# Side-chain replacements in a nanobody against a bacterial universal stress protein

The target is a bacterial universal stress protein: MYHRILVAVENSEADRAILAHVARLAKLTGAELLLVHVADGWAARHFDELKLRESEEMKADRAYLEELRRDLTSQGFTVEARLALGDPATELIKAAADQHADLIAMSTHGHRFISDVLHGATADRVRHLVKIPVLLLRAQ

The starting nanobody, numbered sequentially rather than by an antibody scheme, is: QVQLQESGGGLVQAGGSLRLSCAASGSTSIIFSMGWYRQAPGKQREFVAISRLISIDYAGSVKGRFTISRDNAKNTVYLQMNSLEPEDTAVYYCNVLHKGKDYWGQGTQVTVSA

The predicted pose of the binder on its target:
Amino acid sequence: MYHRILVAVENSEADRAILAHVARLAKLTGAELLLVHVADGWAARHFDELKLRESEEMKADRAYLEELRRDLTSQGFTVEARLALGDPATELIKAAADQHADLIAMSTHGHRFISDVLHGATADRVRHLVKIPVLLLRAQ
Amino acid sequence: QVQLQESGGGLVQAGGSLRLSCAASGSTSIIFSMGWYRQAPGKQREFVAISRLISIDYAGSVKGRFTISRDNAKNTVYLQMNSLEPEDTAVYYCNVLHKGKDYWGQGTQVTVSA
Repeated sequence: MYHRILVAVENSEADRAILAHVARLAKLTGAELLLVHVADGWAARHFDELKLRESEEMKADRAYLEELRRDLTSQGFTVEARLALGDPATELIKAAADQHADLIAMSTHGHRFISDVLHGATADRVRHLVKIPVLLLRAQ
Repeated sequence: QVQLQESGGGLVQAGGSLRLSCAASGSTSIIFSMGWYRQAPGKQREFVAISRLISIDYAGSVKGRFTISRDNAKNTVYLQMNSLEPEDTAVYYCNVLHKGKDYWGQGTQVTVSA
């Protein structure tokens, strides 16, 4: 069924639920996991000082991804992790194609805050533009 | 930048129970793992239990007797220690992994009398 699942991670509490859910699915199917976090490079493009600050945030993002990869690997999964920069939907679609994912798993949010609207727009664009299944898990 | 406050240690008779707590403060982003280590007199610090983002592990010597849990809203980890034995006597240290760095508490003494 599924052989390679791309999981979009946010570095937030939403990751706990989506990763637990997808880990169960991967155990049932034997799928490999590709963890992708997309950092918004917009702020880094505007200031040298923001570049330095983004570099620290990128280091934290990479550490978070590596910690996730190790956690899942210790549970017996085959896992890769990738930090991408740019538009979240574009980068997730590109990563799925590049790595031959046959499922994209994403968290969704309600429309309580601007960030929640942006996450919803990303999921909506992904599901309309890809030809593979998209699993949407509502963030708590 | 993360500060840890441990509590719950003390003196207890063999067969008894204690519950340790460790609260983490100083960060607004998710804490990847919180756990417990211990150091008995004359021994090296040893792993007891850890709660990672999506998994929990125990040292073999405490499995079945100790239970780790987390309250993520409070960034607090607990260690419920049941069926305590004199060999569990040690200073118990909270450990937190956050943004690739390990943080340690100052330790809380647990003493189990025969």

All structures and binding changes described here are computational predictions, not measurements.

## p.Gly100Val

The first candidate, p.Gly100Val, is computed to be unfavorable relative to the starting design, which remains the incumbent. Binder Gly100, in CDR3, only grazes target Ala63. With valine the complex cannot be placed reliably, perhaps because the loop needs glycine's flexibility or small size.

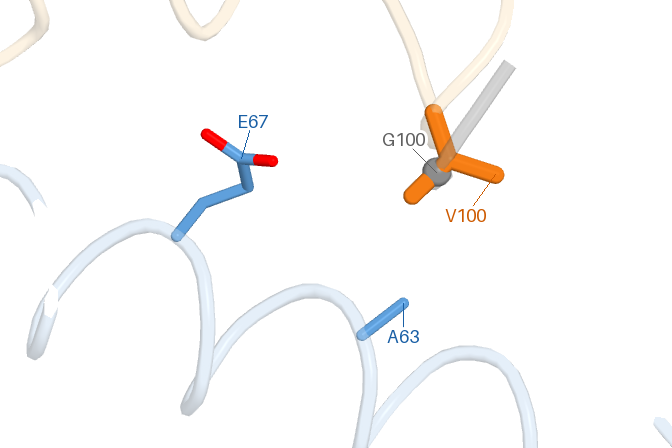
Binder p.Gly100Val near target Ala63 and Glu67, with the old side chain gray, the new one orange and target residues blue. Dashes in these pictures mark polar contacts in a single prediction; only those that persist from model to model count as bonds in the text.

## p.Phe32Ile, p.Ser55Ile and p.Leu97Ile

Together, p.Phe32Ile, p.Ser55Ile and p.Leu97Ile are computed to be strongly unfavorable. In the incumbent, CDR1 Phe32 lies against target Tyr64, Glu67, Leu68 and Asp71, CDR2 Ser55 hydrogen-bonds to Asp71, and CDR3 Leu97 meets Glu67. Isoleucine cannot reproduce the serine's side-chain bonding, but without a dependable pose no single replacement can be blamed.

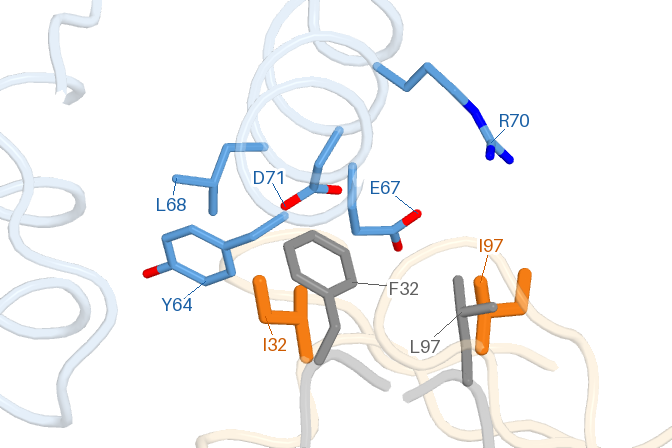
Binder p.Phe32Ile and p.Leu97Ile with target Tyr64, Glu67, Leu68 and Asp71.

## p.Leu97Phe

On its own, p.Leu97Phe is computed to be highly unfavorable. The binder's leucine rests against target Glu67, whereas phenylalanine yields no credible complex. A rigid ring may be too bulky beside this helix.

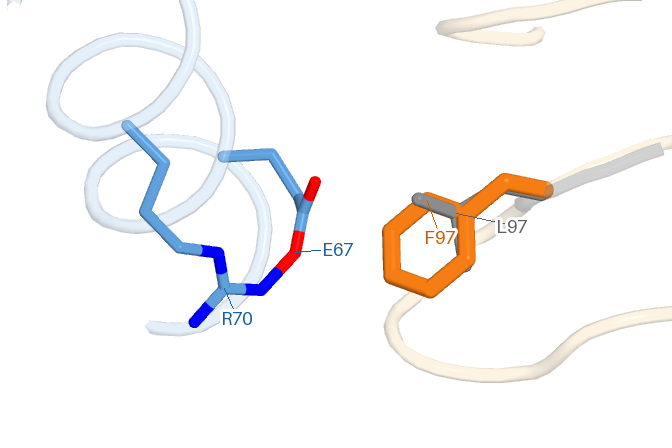
Binder p.Leu97Phe beside target Glu67 and Arg70.

## p.Ile30His, p.Arg52Lys and p.Ile54Glu

A strongly unfavorable change is computed for p.Ile30His, p.Arg52Lys and p.Ile54Glu combined. The incumbent's CDR1 Ile30 contacts target Glu13 and Tyr64, while in CDR2 Arg52 meets Asp71 and Ile54 lies against Leu19 and Leu72. Placing a carboxylate among leucines is plausibly costly, although the candidate's pose is too uncertain to confirm this.

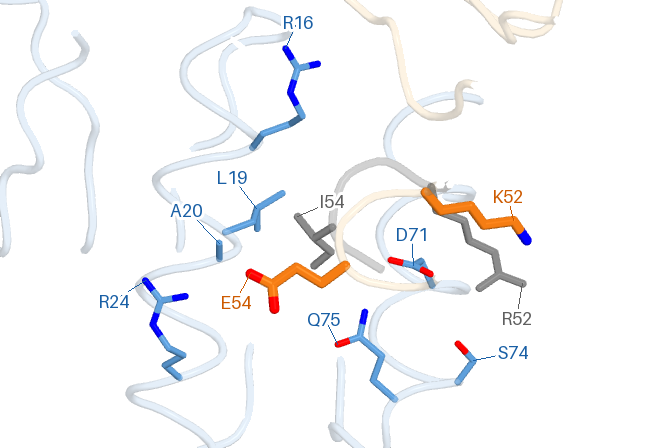
Binder p.Ile54Glu and p.Arg52Lys with target Arg16, Leu19, Asp71 and Ser74.

## p.Phe32Ile, p.Leu53Phe and p.Leu97Val

The combination of p.Phe32Ile, p.Leu53Phe and p.Leu97Val is computed to be favorable and becomes the incumbent. In CDR2, Leu53 touched target Tyr64 and Leu68, with a backbone hydrogen bond to Arg16. Phe53 keeps Leu68 and that bond, exchanges Tyr64 for packing against Asp15, Arg16 and Leu19, and adds a backbone bond to Asp71.

Meanwhile binder Ile32 gives up the contact with Asp71, Val97 only brushes Glu67, and Ile54 gains target Ala20. The new ring appears to bridge two target helices, but this candidate cannot apportion the credit.

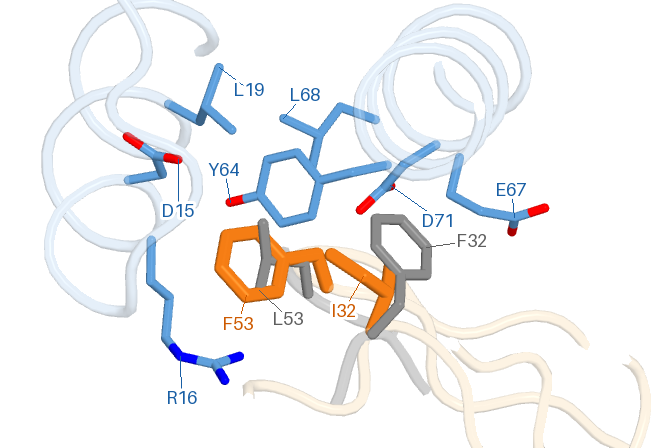
Binder p.Leu53Phe and p.Phe32Ile among target Asp15, Arg16, Leu19, Tyr64, Leu68 and Asp71.

## p.Ile32Thr

The replacement p.Ile32Thr is computed to be favorable and is carried forward. Threonine retains target Tyr64 and Glu67 but releases Leu68. Elsewhere, binder Arg52 gains a hydrogen bond to target Ser74, and Val97 settles against Glu67. A smaller, polar side chain may suit the neighboring glutamate and allow the loops to seat better.

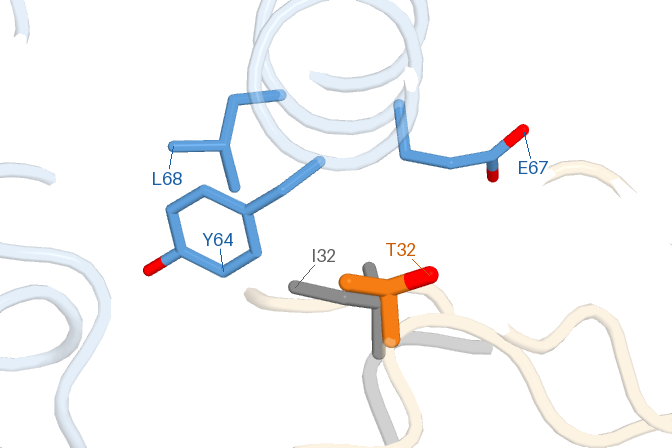
Binder p.Ile32Thr beside target Tyr64, Glu67 and Leu68.

## p.Ile30Arg, p.Arg52Ser and p.Phe53Asn

Introducing p.Ile30Arg, p.Arg52Ser and p.Phe53Asn is computed to be very unfavorable, and no trustworthy pose results. In the incumbent, Ile30 contacts target Ser12 and Tyr64, Arg52 reaches Asp71 and Ser74, and Phe53 spans Leu19 and Leu68. Losing both nonpolar surface and arginine's reach is a plausible cause, though the effects are inseparable.

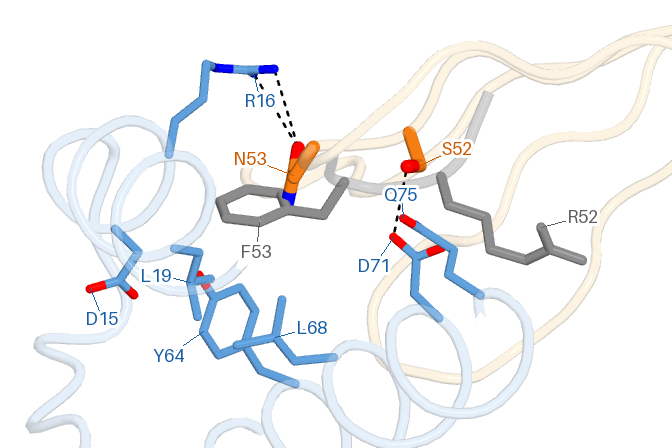
Binder p.Phe53Asn and p.Arg52Ser with target Arg16, Leu19, Leu68 and Asp71.

## p.Ile30Ser, p.Arg52Thr and p.Lys99Tyr

For p.Ile30Ser, p.Arg52Thr and p.Lys99Tyr, the computed effect is heavily unfavorable. The candidate shortens the side chains that meet target Tyr64 and Ser74, and puts a ring where CDR3 Lys99 touches target Ala60. Its placement is unresolved, so the damaging replacement cannot be identified.

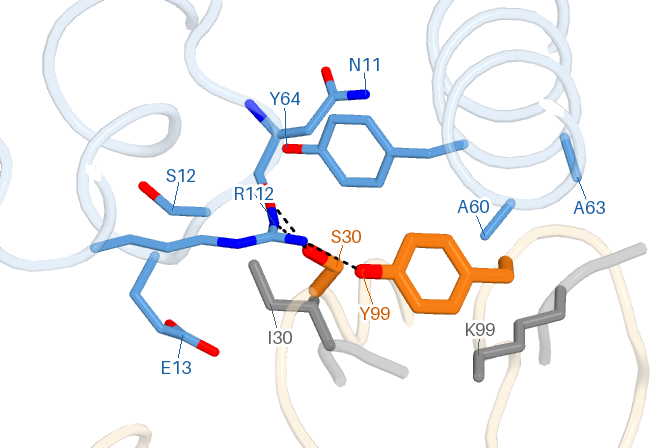
Binder p.Lys99Tyr and p.Ile30Ser near target Ser12, Glu13, Ala60 and Tyr64.

## p.Ser33Phe

In CDR1, p.Ser33Phe is computed to be favorable, giving a new incumbent. Serine hydrogen-bonded to target Glu67, whereas phenylalanine lies across Glu67 and Asp71, a helical turn apart. Binder Thr32 and the Gly100 backbone now form hydrogen bonds to Glu67. The gain probably reflects added packing while the carboxylate finds other polar partners.

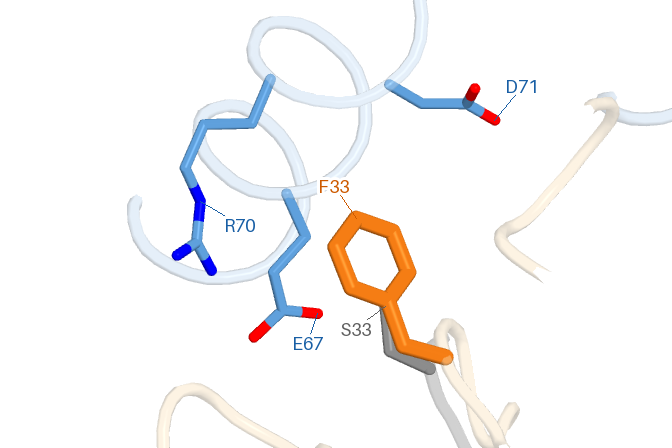
Binder p.Ser33Phe beside target Glu67, Arg70 and Asp71.

## p.Phe33Arg

At the same position, p.Phe33Arg is computed to be unfavorable. Arginine trades the ring's packing for a salt bridge with target Glu67, but it also approaches the positively charged target Arg70. The hydrogen bonds from binder Thr32 and Gly100 to Glu67 disappear. Repulsion and lost contacts seem to outweigh the ion pair, and Phe33 stays.

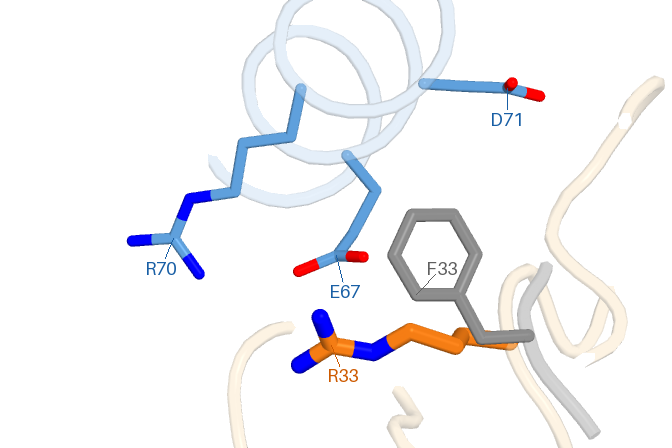
Binder p.Phe33Arg with target Glu67, Arg70 and Asp71.

## p.Arg52His, p.Phe53Tyr and p.Lys99Glu

The candidate bearing p.Arg52His, p.Phe53Tyr and p.Lys99Glu is computed to be strongly unfavorable. It shortens the residue reaching target Ser74, adds a hydroxyl to the ring between Leu19 and Leu68, and reverses the charge beside Ala60. Any of these could matter, and no reliable complex is available to distinguish them.

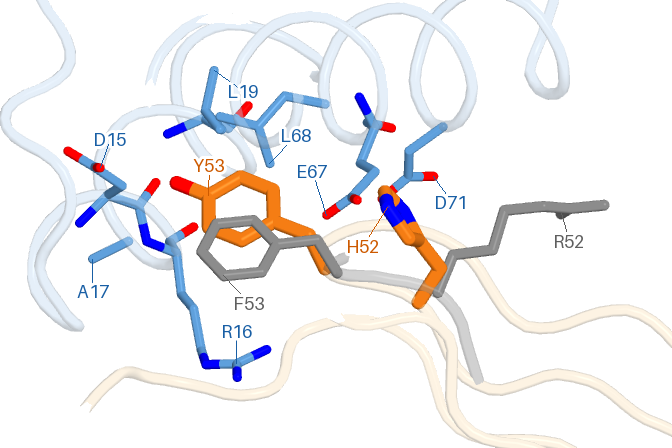
Binder p.Phe53Tyr and p.Arg52His, laid onto the incumbent's pose, with target Arg16, Leu19, Leu68 and Asp71.

## p.Ile30Thr

The single replacement p.Ile30Thr is computed to be markedly unfavorable. Isoleucine nestles against target Ser12, Glu13 and Tyr64, while threonine offers only a hydrogen bond to the Glu13 backbone. That bond apparently cannot repay the lost nonpolar packing, which may also have hurt the earlier candidates with polar residues here.

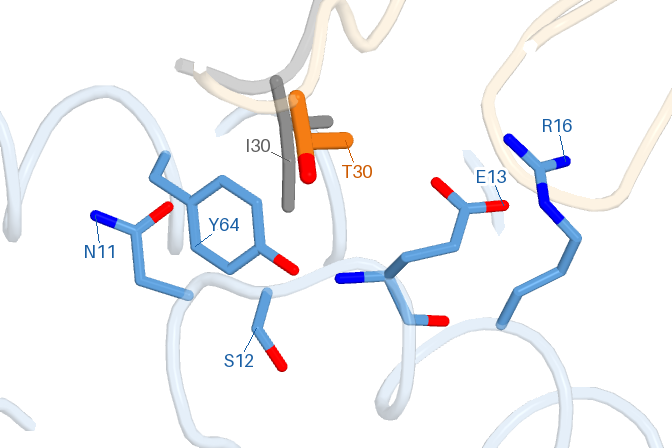
Binder p.Ile30Thr among target Ser12, Glu13 and Tyr64.

## p.Arg52Lys

Tested alone, p.Arg52Lys is computed to be essentially neutral, so the incumbent keeps arginine. Lysine preserves the contact with target Asp71 and the hydrogen bond to Ser74, though it packs less against the serine. Binder Ile31 and Ser55 gain backbone bonds to target Arg16 and Asp71 respectively, and Phe53 meets Tyr64, while framework Asn72 loses its bond to Arg16. Either long, positive side chain seems adequate, suggesting that lysine did not drive the earlier loss alongside p.Ile30His and p.Ile54Glu.

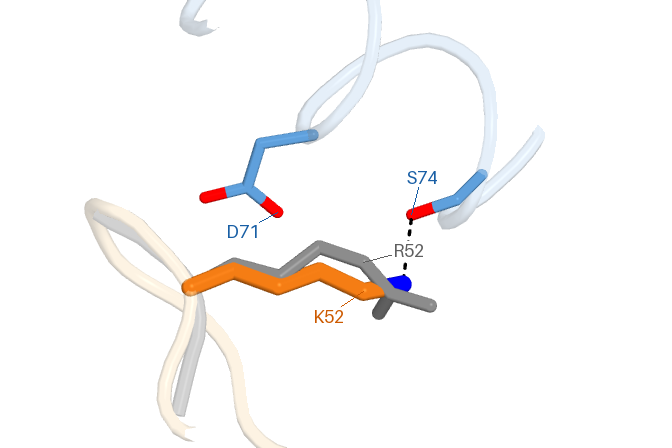
Binder p.Arg52Lys beside target Asp71 and Ser74.

## p.Phe53Leu

Reverting with p.Phe53Leu is computed to be strongly unfavorable. Leucine still touches target Asp15, Arg16 and Leu68, but loses Leu19 and the backbone bond to Arg16, and binder Phe33 parts from Asp71. New contacts from binder Ile54, Ser55 and Asn72 do not compensate. This isolates the value of Phe53 in the incumbent, where its ring probably fills the space between the helices more completely.

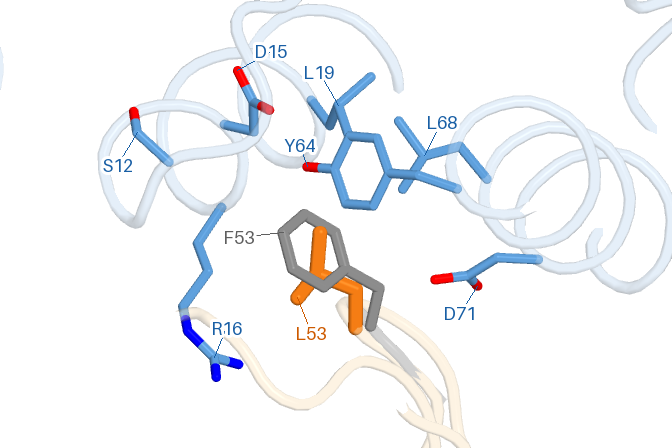
Binder p.Phe53Leu among target Asp15, Arg16, Leu19, Leu68 and Asp71.

## p.Thr32Trp, p.Arg52Tyr and p.Ile54Leu

With p.Thr32Trp, p.Arg52Tyr and p.Ile54Leu, the computed change is very unfavorable. Large rings displace the binder's hydrogen-bonding partners for target Glu67 and Ser74, and the side chain against Arg16 and Leu19 changes shape. Crowding is conceivable, but the uncertain pose leaves the cause open.

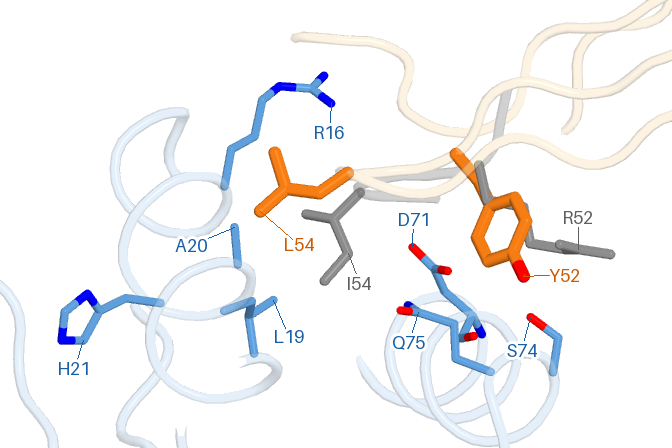
Binder p.Ile54Leu and p.Arg52Tyr, laid onto the incumbent's pose, with target Arg16, Leu19, Asp71 and Ser74.

## What the predictions favor

The best design carries p.Phe32Thr, p.Ser33Phe, p.Leu53Phe and p.Leu97Val. It has a confidently modelled interface and is computed to be far more favorable than the start.

Its sequence is: QVQLQESGGGLVQAGGSLRLSCAASGSTSIITFMGWYRQAPGKQREFVAISRFISIDYAGSVKGRFTISRDNAKNTVYLQMNSLEPEDTAVYYCNVVHKGKDYWGQGTQVTVSA

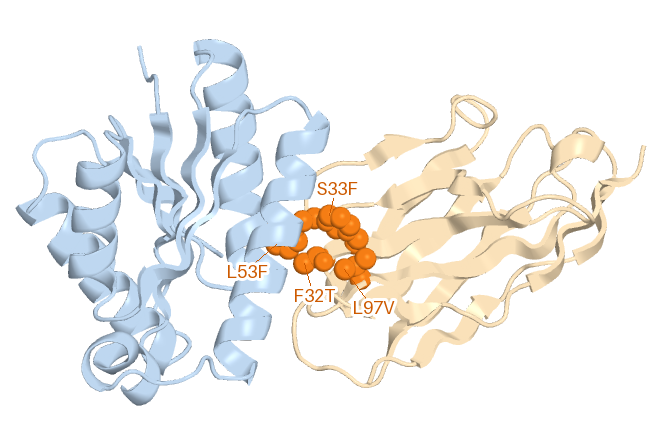
The final complex, with the target pale blue, the binder pale orange and side chains that differ from the start as orange spheres.

The predictions favor a binder that spans the target helices bearing Arg16 and Leu19 on one side and Tyr64 through Asp71 on the other. The clearest preferences are phenylalanine at binder position 53 between the helices, isoleucine at 30 against Tyr64, and phenylalanine at 33 across Glu67 and Asp71. Around these, the model prefers small, polar threonine at 32, a long cation at 52 and glycine at 100. Binder Ile54, Ser55, Val97 and Lys99 also contact the target, but their individual contributions remain untested.

The replacements to avoid, on these predictions, are those that shrink the nonpolar side chains at 30 or 53, add bulk at 97 or 100, or place a positive charge at 33 beside target Arg70, even when they offer a new hydrogen bond or salt bridge.